The binding site on Coenzyme PQQ synthesis D from Paenibacillus poses a problem of mixed chemistry. Its helices and neighbouring strands present hydrophobic side chains interspersed with aspartates and glutamates, so a binder has to cover the greasy surface without stranding a carboxylate away from water or a partner. Every structure and outcome here is a computed prediction, with no affinity measured.

Target sequence: MKYARNVFIQTRILNDKTYAVKNNDVYLLDEVAYKIWSLLDGERTVDEVATAIAEEYKADKETVLGDVNEFIQELKDVDFIEVV

Starting binder, a 126-residue nanobody: EVQLQASGGGLVQAGGSLRLSCAASGRDIRTRNMAWFRQAPGKEREFVTAILWLLDRTSYTDSVKGRFTISRDNAKNTVYLEMNSLKPEDTAVYYCATFRSLLYPDPESPSSMDYWGQGTQVTVSS

Folding the sequences together gives this model.
Amino acid sequence: MKYARNVFIQTRILNDKTYAVKNNDVYLLDEVAYKIWSLLDGERTVDEVATAIAEEYKADKETVLGDVNEFIQELKDVDFIEVV
Amino acid sequence: EVQLQASGGGLVQAGGSLRLSCAASGRDIRTRNMAWFRQAPGKEREFVTAILWLLDRTSYTDSVKGRFTISRDNAKNTVYLEMNSLKPEDTAVYYCATFRSLLYPDPESPSSMDYWGQGTQVTVSS
Repeated sequence: MKYARNVFIQTRILNDKTYAVKNNDVYLLDEVAYKIWSLLDGERTVDEVATAIAEEYKADKETVLGDVNEFIQELKDVDFIEVV
Repeated sequence: EVQLQASGGGLVQAGGSLRLSCAASGRDIRTRNMAWFRQAPGKEREFVTAILWLLDRTSYTDSVKGRFTISRDNAKNTVYLEMNSLKPEDTAVYYCATFRSLLYPDPESPSSMDYWGQGTQVTVSS
């Protein structure tokens, strides 16, 4: 399954922190969360995202895949991403 | 709903160590971010440290880096704060808190927290 970022969400980097703005709400994205968010571009499967994150952070692929799936569910719940 | 119970506070001499525990109930903490705050008399509650569920990423306020360590044990549904090399200025009531996952306004702000535990007093004598 592939997901793409909601085009109406703007991101900004302030003081080495990444913020996402949706309507009047401001959300802080952790470094890893932002990386996952950035990879959700409609071109990658969830497995491909998890592989990229696991390689970059030298983490166990199964653990990362589980975390990515949980984060994707949070992003779906607030309409940050959509199914392609 | 999450219920948090902080414990492990006490009186310790400067240079000493304490370990605080924050036991959670009502909900599994595996996918929740956990934080410790502290409040000294007459001061605002301030951020100490947090552990994010995504890859267990940790952060610390500058004044405690290298001395304090946050960790968690998902099997015991508990978060710990190991405090070493304690200083009199670490004297405060310590609160554990939880907040929604990685889409939060500011993990260092008390207003970002969903649930708070009751505090545990830490007193560091000189």

Numbering is sequential along each chain, not an antibody scheme, and all substitutions are in the binder. At the start, its CDR2 residues W53, L54 and L55 lie against the target's helices, flanked by R30 and R57, which pair with acidic side chains. CDR3 reaches toward the target's strand residues Y27 and L28.

## Mutant 1: positions 52 and 55

Changing L to Y at position 52 and L to F at position 55 is predicted to diminish binding sharply. Of these CDR2 leucines, L52 rests against target D30, while L55 touches target V32 and Y57 and makes a backbone hydrogen bond to D67. The mutant has no reliable pose, and this pair alone cannot tell us which ring is responsible.

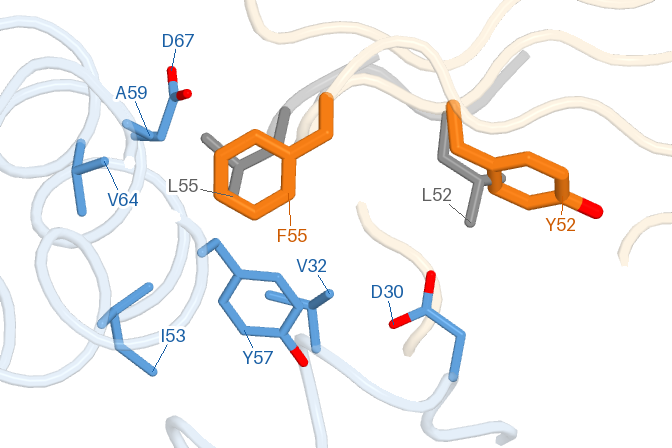
L to Y at 52 and L to F at 55 near target D30, V32, Y57 and D67, with old side chains gray, new ones orange and target residues blue. Here and below, any dashes link polar atoms that lie close in one sampled model; the description keeps to bonds found in a majority of the models.

## Mutant 2: positions 101 and 108

With S to V at position 101 and E to D at position 108, both in CDR3, predicted binding is essentially unchanged. The valine only grazes the target, while D108 forms a salt bridge with target K17. Possibly offsetting this, binder R57 loses its bridge to target D30, and Y104 its backbone bond to target L28. Neither substitution is kept.

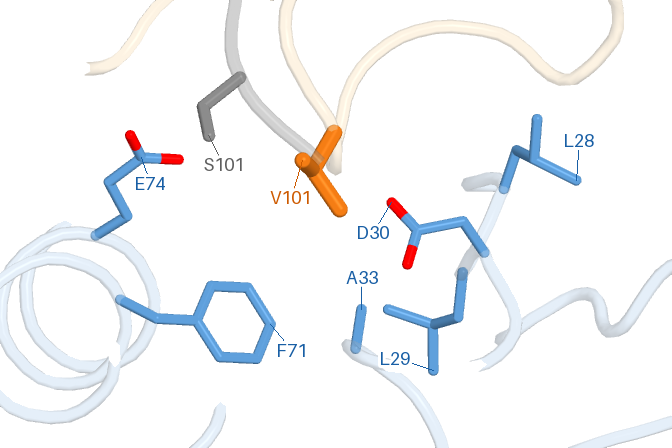
S to V at 101, with target L28, D30, F71 and E74.

## Mutant 3: positions 55 and 57

Combining L to M at position 55 with R to Y at position 57 leaves the nanobody far less likely to bind, by the model. Binder R57 had paired with target D30 and E31, which a neutral tyrosine cannot do electrostatically, and methionine is more flexible than the leucine lying against target V32. Either could matter, and no dependable pose emerges to separate them.

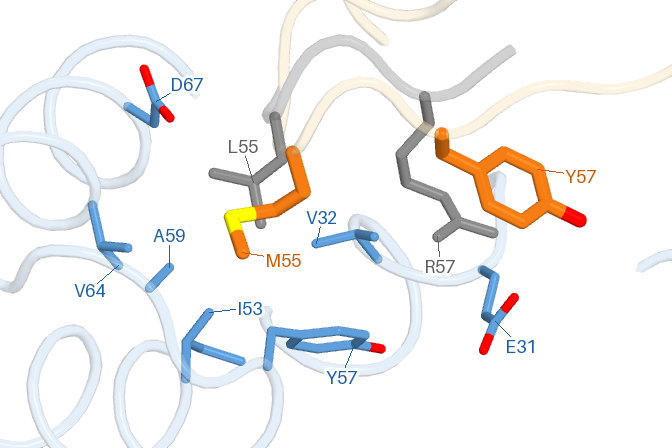
L to M at 55 and R to Y at 57, with target E31, V32, Y57 and D67.

## Mutant 4: positions 55 and 105

A mutant with L to G at position 55 and P to A at position 105 is predicted to bind much more weakly. Glycine removes the side chain covering target V32 and Y57, whereas the CDR3 proline only brushed target Y19, V26 and L28. Lost packing is a plausible cause, though both loops may also loosen, and the model cannot place the binder with confidence.

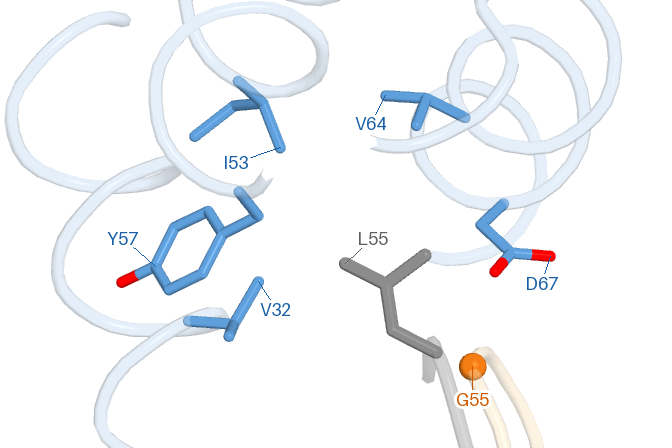
L to G at 55, laid onto the earlier design's pose, with target V32, Y57 and D67.

## Mutant 5: position 101

On its own, S to A at position 101 is predicted to diminish binding. The serine only skims target E74, and alanine makes no consistent contact. Binder R100 gains a salt bridge to target E74 and Y104 a hydrogen bond to target D30, while L52 comes away from D30. These shifts do not clearly explain the decline.

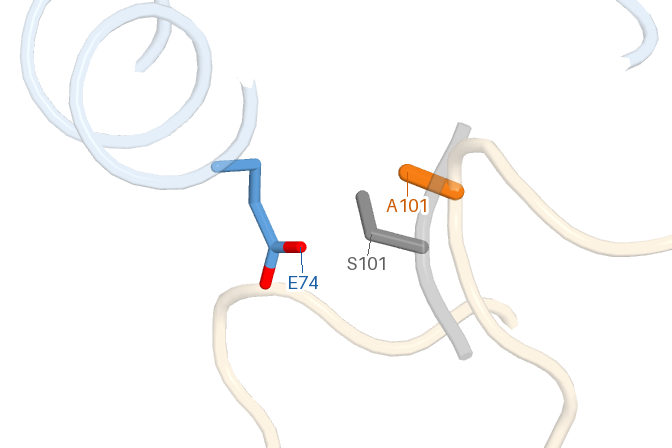
S to A at 101, with target E74.

## Mutant 6: positions 52 and 103

Together, L to Y at position 52 and L to R at position 103 are predicted to boost binding, and this becomes the running best. Y52 lies against target D30 as leucine did, while R103 largely gives up the packing on target Y27. Binder R57 trades its bridge to D30 for contact with target Y57, and Y104 leaves target L28.

Added positive charge may suit this acidic surface, but the contacts give no clear reason, and neither substitution can take the credit alone. Tyrosine is evidently tolerated at 52, which casts suspicion on F55 in the first mutant.

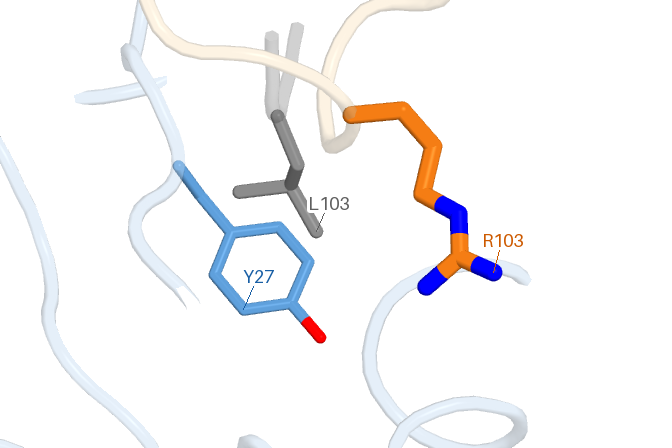
L to R at 103 beside target Y27, with the old binder laid onto the new pose.

## Mutant 7: position 52

Substituting Y to D at position 52 makes binding much less likely, by the model, and no convincing pose remains. Leucine and tyrosine both offer target D30 an uncharged surface. Aspartate would set one carboxylate beside another while filling less space, so repulsion is a reasonable inference.

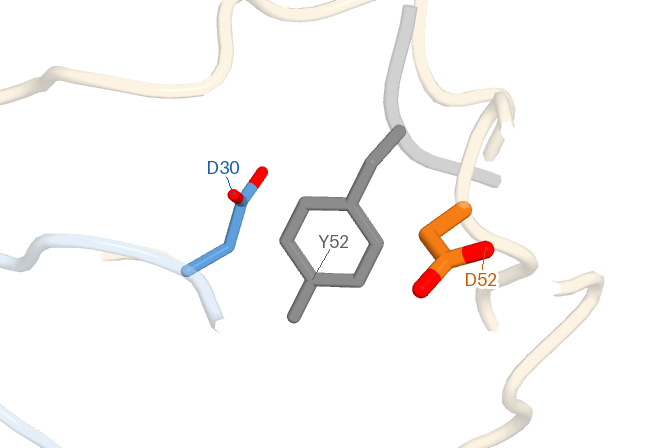
Y to D at 52, with target D30.

## Mutant 8: position 55

Taken alone, L to F at position 55 is predicted to weaken binding greatly. In the running best, leucine sits among target V32, Y57 and V64, with its backbone bonded to D67. The phenylalanine mutant finds no settled pose. Since both residues are hydrophobic, the trouble is probably the size and shape of the ring.

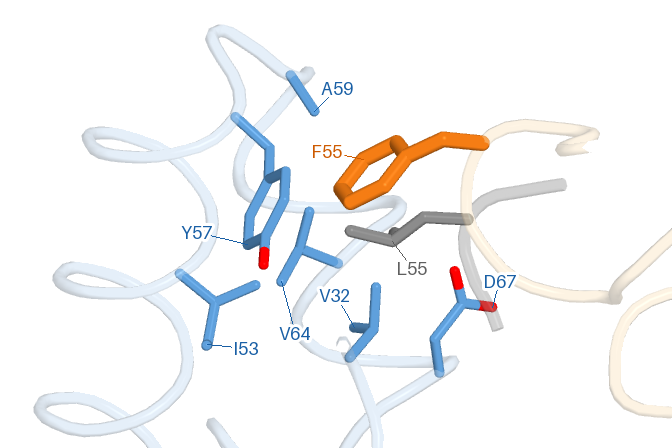
L to F at 55, with target V32, Y57, V64 and D67.

## Mutant 9: position 55

For L to G at position 55, the model predicts far weaker binding. Again the pose is uncertain, this time with P105 intact. Glycine could still offer a backbone bond to target D67, but has nothing to put against V32, Y57 and V64, suggesting that this hollow needs filling.

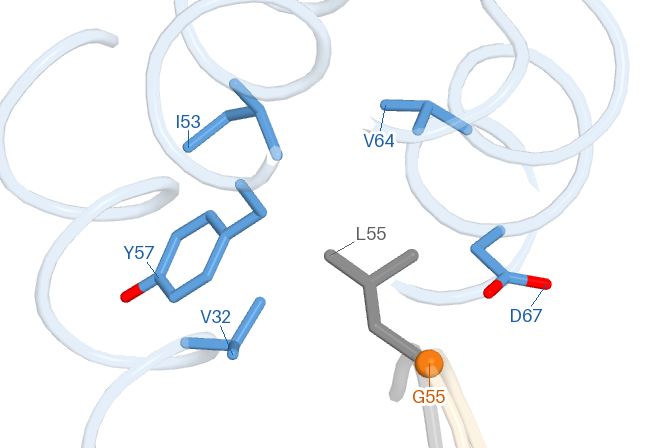
L to G at 55, laid onto the earlier design's pose, with target V32, Y57, V64 and D67.

## Mutant 10: position 102

The substitution L to I at position 102 is predicted to tighten binding, giving a new running best. Leucine contacts target F71, E74 and L75. Isoleucine keeps these, extends to Y27, L29, V78 and F80, and adds a backbone hydrogen bond to E74.

Its neighbours settle too: binder S101 and R103 form backbone-to-backbone bonds with target D30 and L28 respectively, and N33 in CDR1 hydrogen-bonds to D30, although binder R57 leaves target V32. Isoleucine branches at the beta carbon and favors an extended backbone, which may let CDR3 pair with the target's strand while the side chain enters the groove between strand and helix.

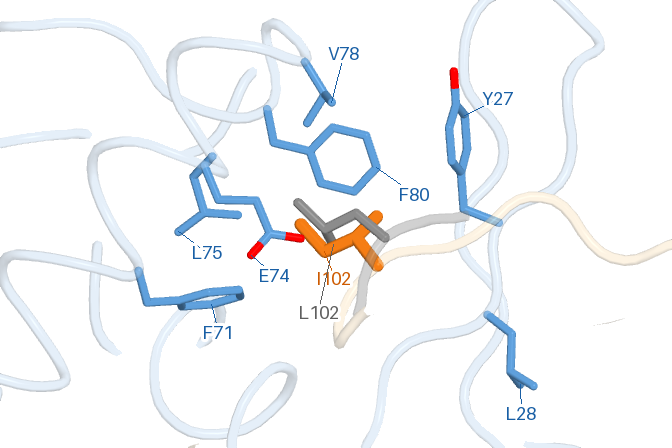
L to I at 102, with target Y27, F71, E74, L75, V78 and F80.

## Mutant 11: position 101

In this new background, S to A at position 101 leaves predicted binding about level. Alanine keeps the backbone pairing and packing with target D30, but loses serine's additional hydrogen bond to it and the contact with target F71. The hydroxyl therefore seems dispensable here, although the same substitution was costly earlier. The running best keeps serine.

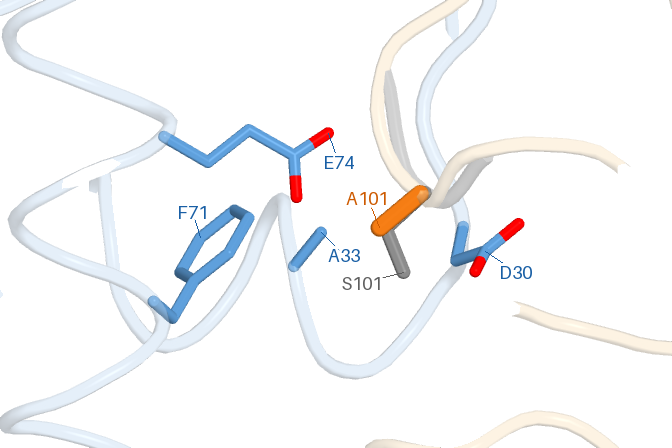
S to A at 101, with target D30, A33, F71 and E74.

## Mutant 12: positions 55 and 104

Pairing L to F at position 55 with Y to W at position 104 is predicted to diminish binding steeply. F55 reaches target I53 and A59 and retains Y57 and V64, but loses V32 and the backbone bond to D67. Binder L54 parts from target A33 and F71, and binder N33 from D30, though R57 regains its bridge there. W104, like tyrosine, hardly meets the target. The ring at 55 appears to displace CDR2, consistent with its earlier result alone, but tryptophan may contribute.

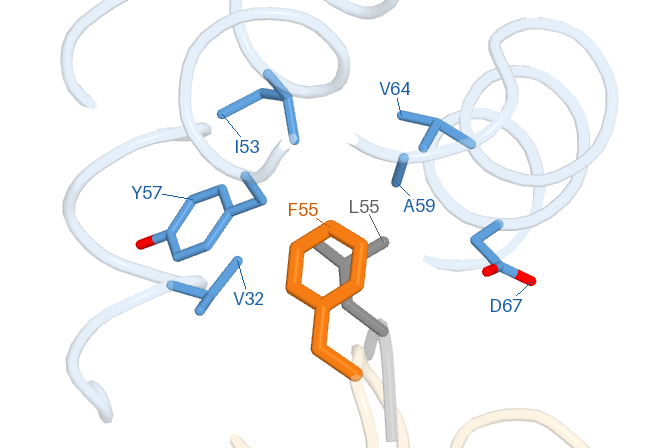
L to F at 55, with target V32, I53, Y57, A59, V64 and D67.

## Mutant 13: positions 52 and 101

With Y to L at position 52 and S to R at position 101, the nanobody is predicted to bind far more weakly. L52 still touches target D30. R101 lies against target D30, A33 and F71, but forms no salt bridge and loses both of serine's hydrogen bonds. Binder N33 also lets go of D30, R30 loses packing on target E70, and L54 on target I36. Crowding at 101 seems likely, though the reversion at 52 is not excluded.

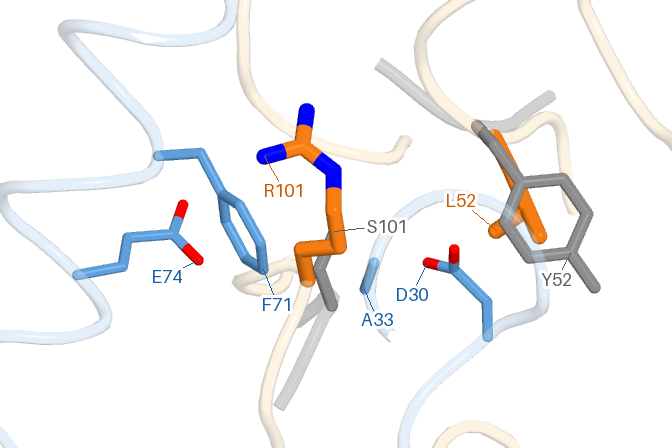
S to R at 101 and Y to L at 52, with target D30, A33 and F71.

## Mutant 14: position 101

By the model, S to I at position 101 makes binding far less likely. Isoleucine retains only the contact with target F71, and the bonds to target D30 from both this position and binder N33 disappear. Binder R30 loses packing on target E70, while R57 returns to target V32. With the backbones now paired, there is apparently room only for a small side chain. Valine was tolerated in the second mutant, but before that pairing existed.

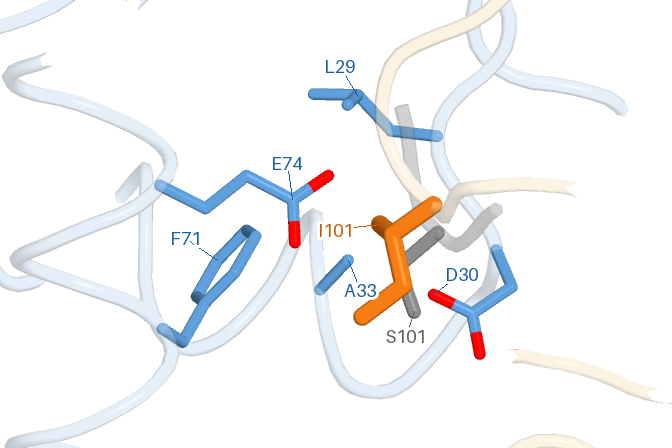
S to I at 101, with target L29, D30, A33 and F71.

## Mutant 15: position 104

Making the substitution Y to R at position 104 is predicted to boost binding, and it joins the running best. Tyrosine only brushed target V26. Arginine lies along target D25 and Y27, forms a salt bridge with D25 and hydrogen-bonds to the backbone of V26. Its long stem and charged tip seem to match a stretch of strand that neither tyrosine nor tryptophan engaged well.

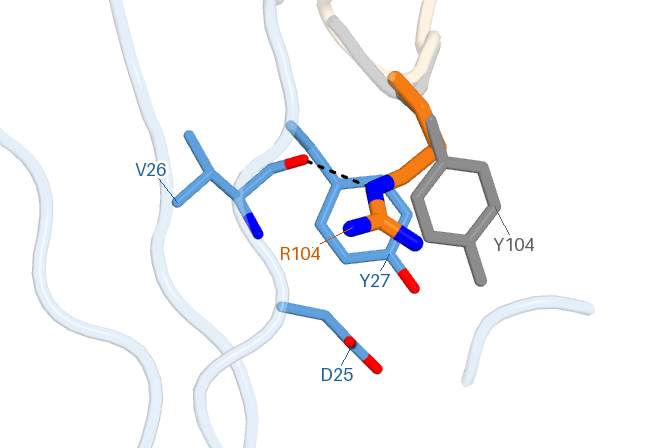
Y to R at 104, with target D25, V26 and Y27.

## Mutant 16: positions 101 and 104

Introducing S to L at position 101 and R to Y at position 104 brings a large predicted loss of binding. L101 forfeits both bonds to target D30, and Y104 gives up arginine's hold on target D25, V26 and Y27. Binder I102 loses target L29 and F71, and N33 loses D30. New contacts from binder R30, R57 and P107 evidently do not compensate. Both substitutions probably contribute, one crowding the paired backbones and the other undoing the salt bridge.

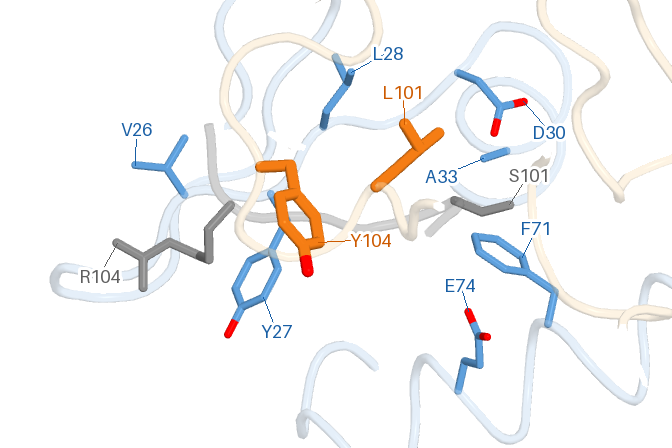
S to L at 101 and R to Y at 104, with target V26, Y27, L28 and D30.

## What the target wants

The overall best is mutant 15, carrying Y52, I102, R103 and R104. It has a confidently modelled interface and is predicted to bind far more tightly than the start.

Its sequence: EVQLQASGGGLVQAGGSLRLSCAASGRDIRTRNMAWFRQAPGKEREFVTAIYWLLDRTSYTDSVKGRFTISRDNAKNTVYLEMNSLKPEDTAVYYCATFRSIRRPDPESPSSMDYWGQGTQVTVSS

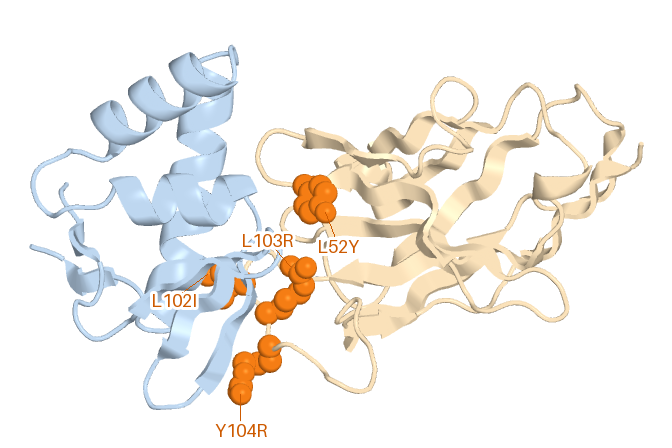
The whole final complex, with the target pale blue, the binder pale orange and side chains that differ from the start as orange spheres.

The predictions favor two hydrophobic anchors of particular shape. In CDR2, leucine at 55 fits against target V32, Y57 and V64, alongside binder W53 and L54, which cover the helices but were never varied. In CDR3, isoleucine at 102 fills the groove lined by target Y27, L29, F71, L75 and F80, while its neighbours pair their backbones with target D30 and L28. That arrangement favors a small residue at 101, serine or alanine.

Around these anchors, the predictions favor positive or neutral partners for the target's acids. R104 pairs with target D25, and in the final model binder R103, R100 and R30 bridge to target D30, E74 and E70, though their individual worth is untested. Binder N33 and Y52 also meet D30.

The model disfavors aspartate at 52, glycine or phenylalanine at 55, and bulky residues at 101 once the backbones pair. An aromatic ring at 104 forgoes the salt bridge, and methionine at 55 remains doubtful, having been tried only with a second substitution.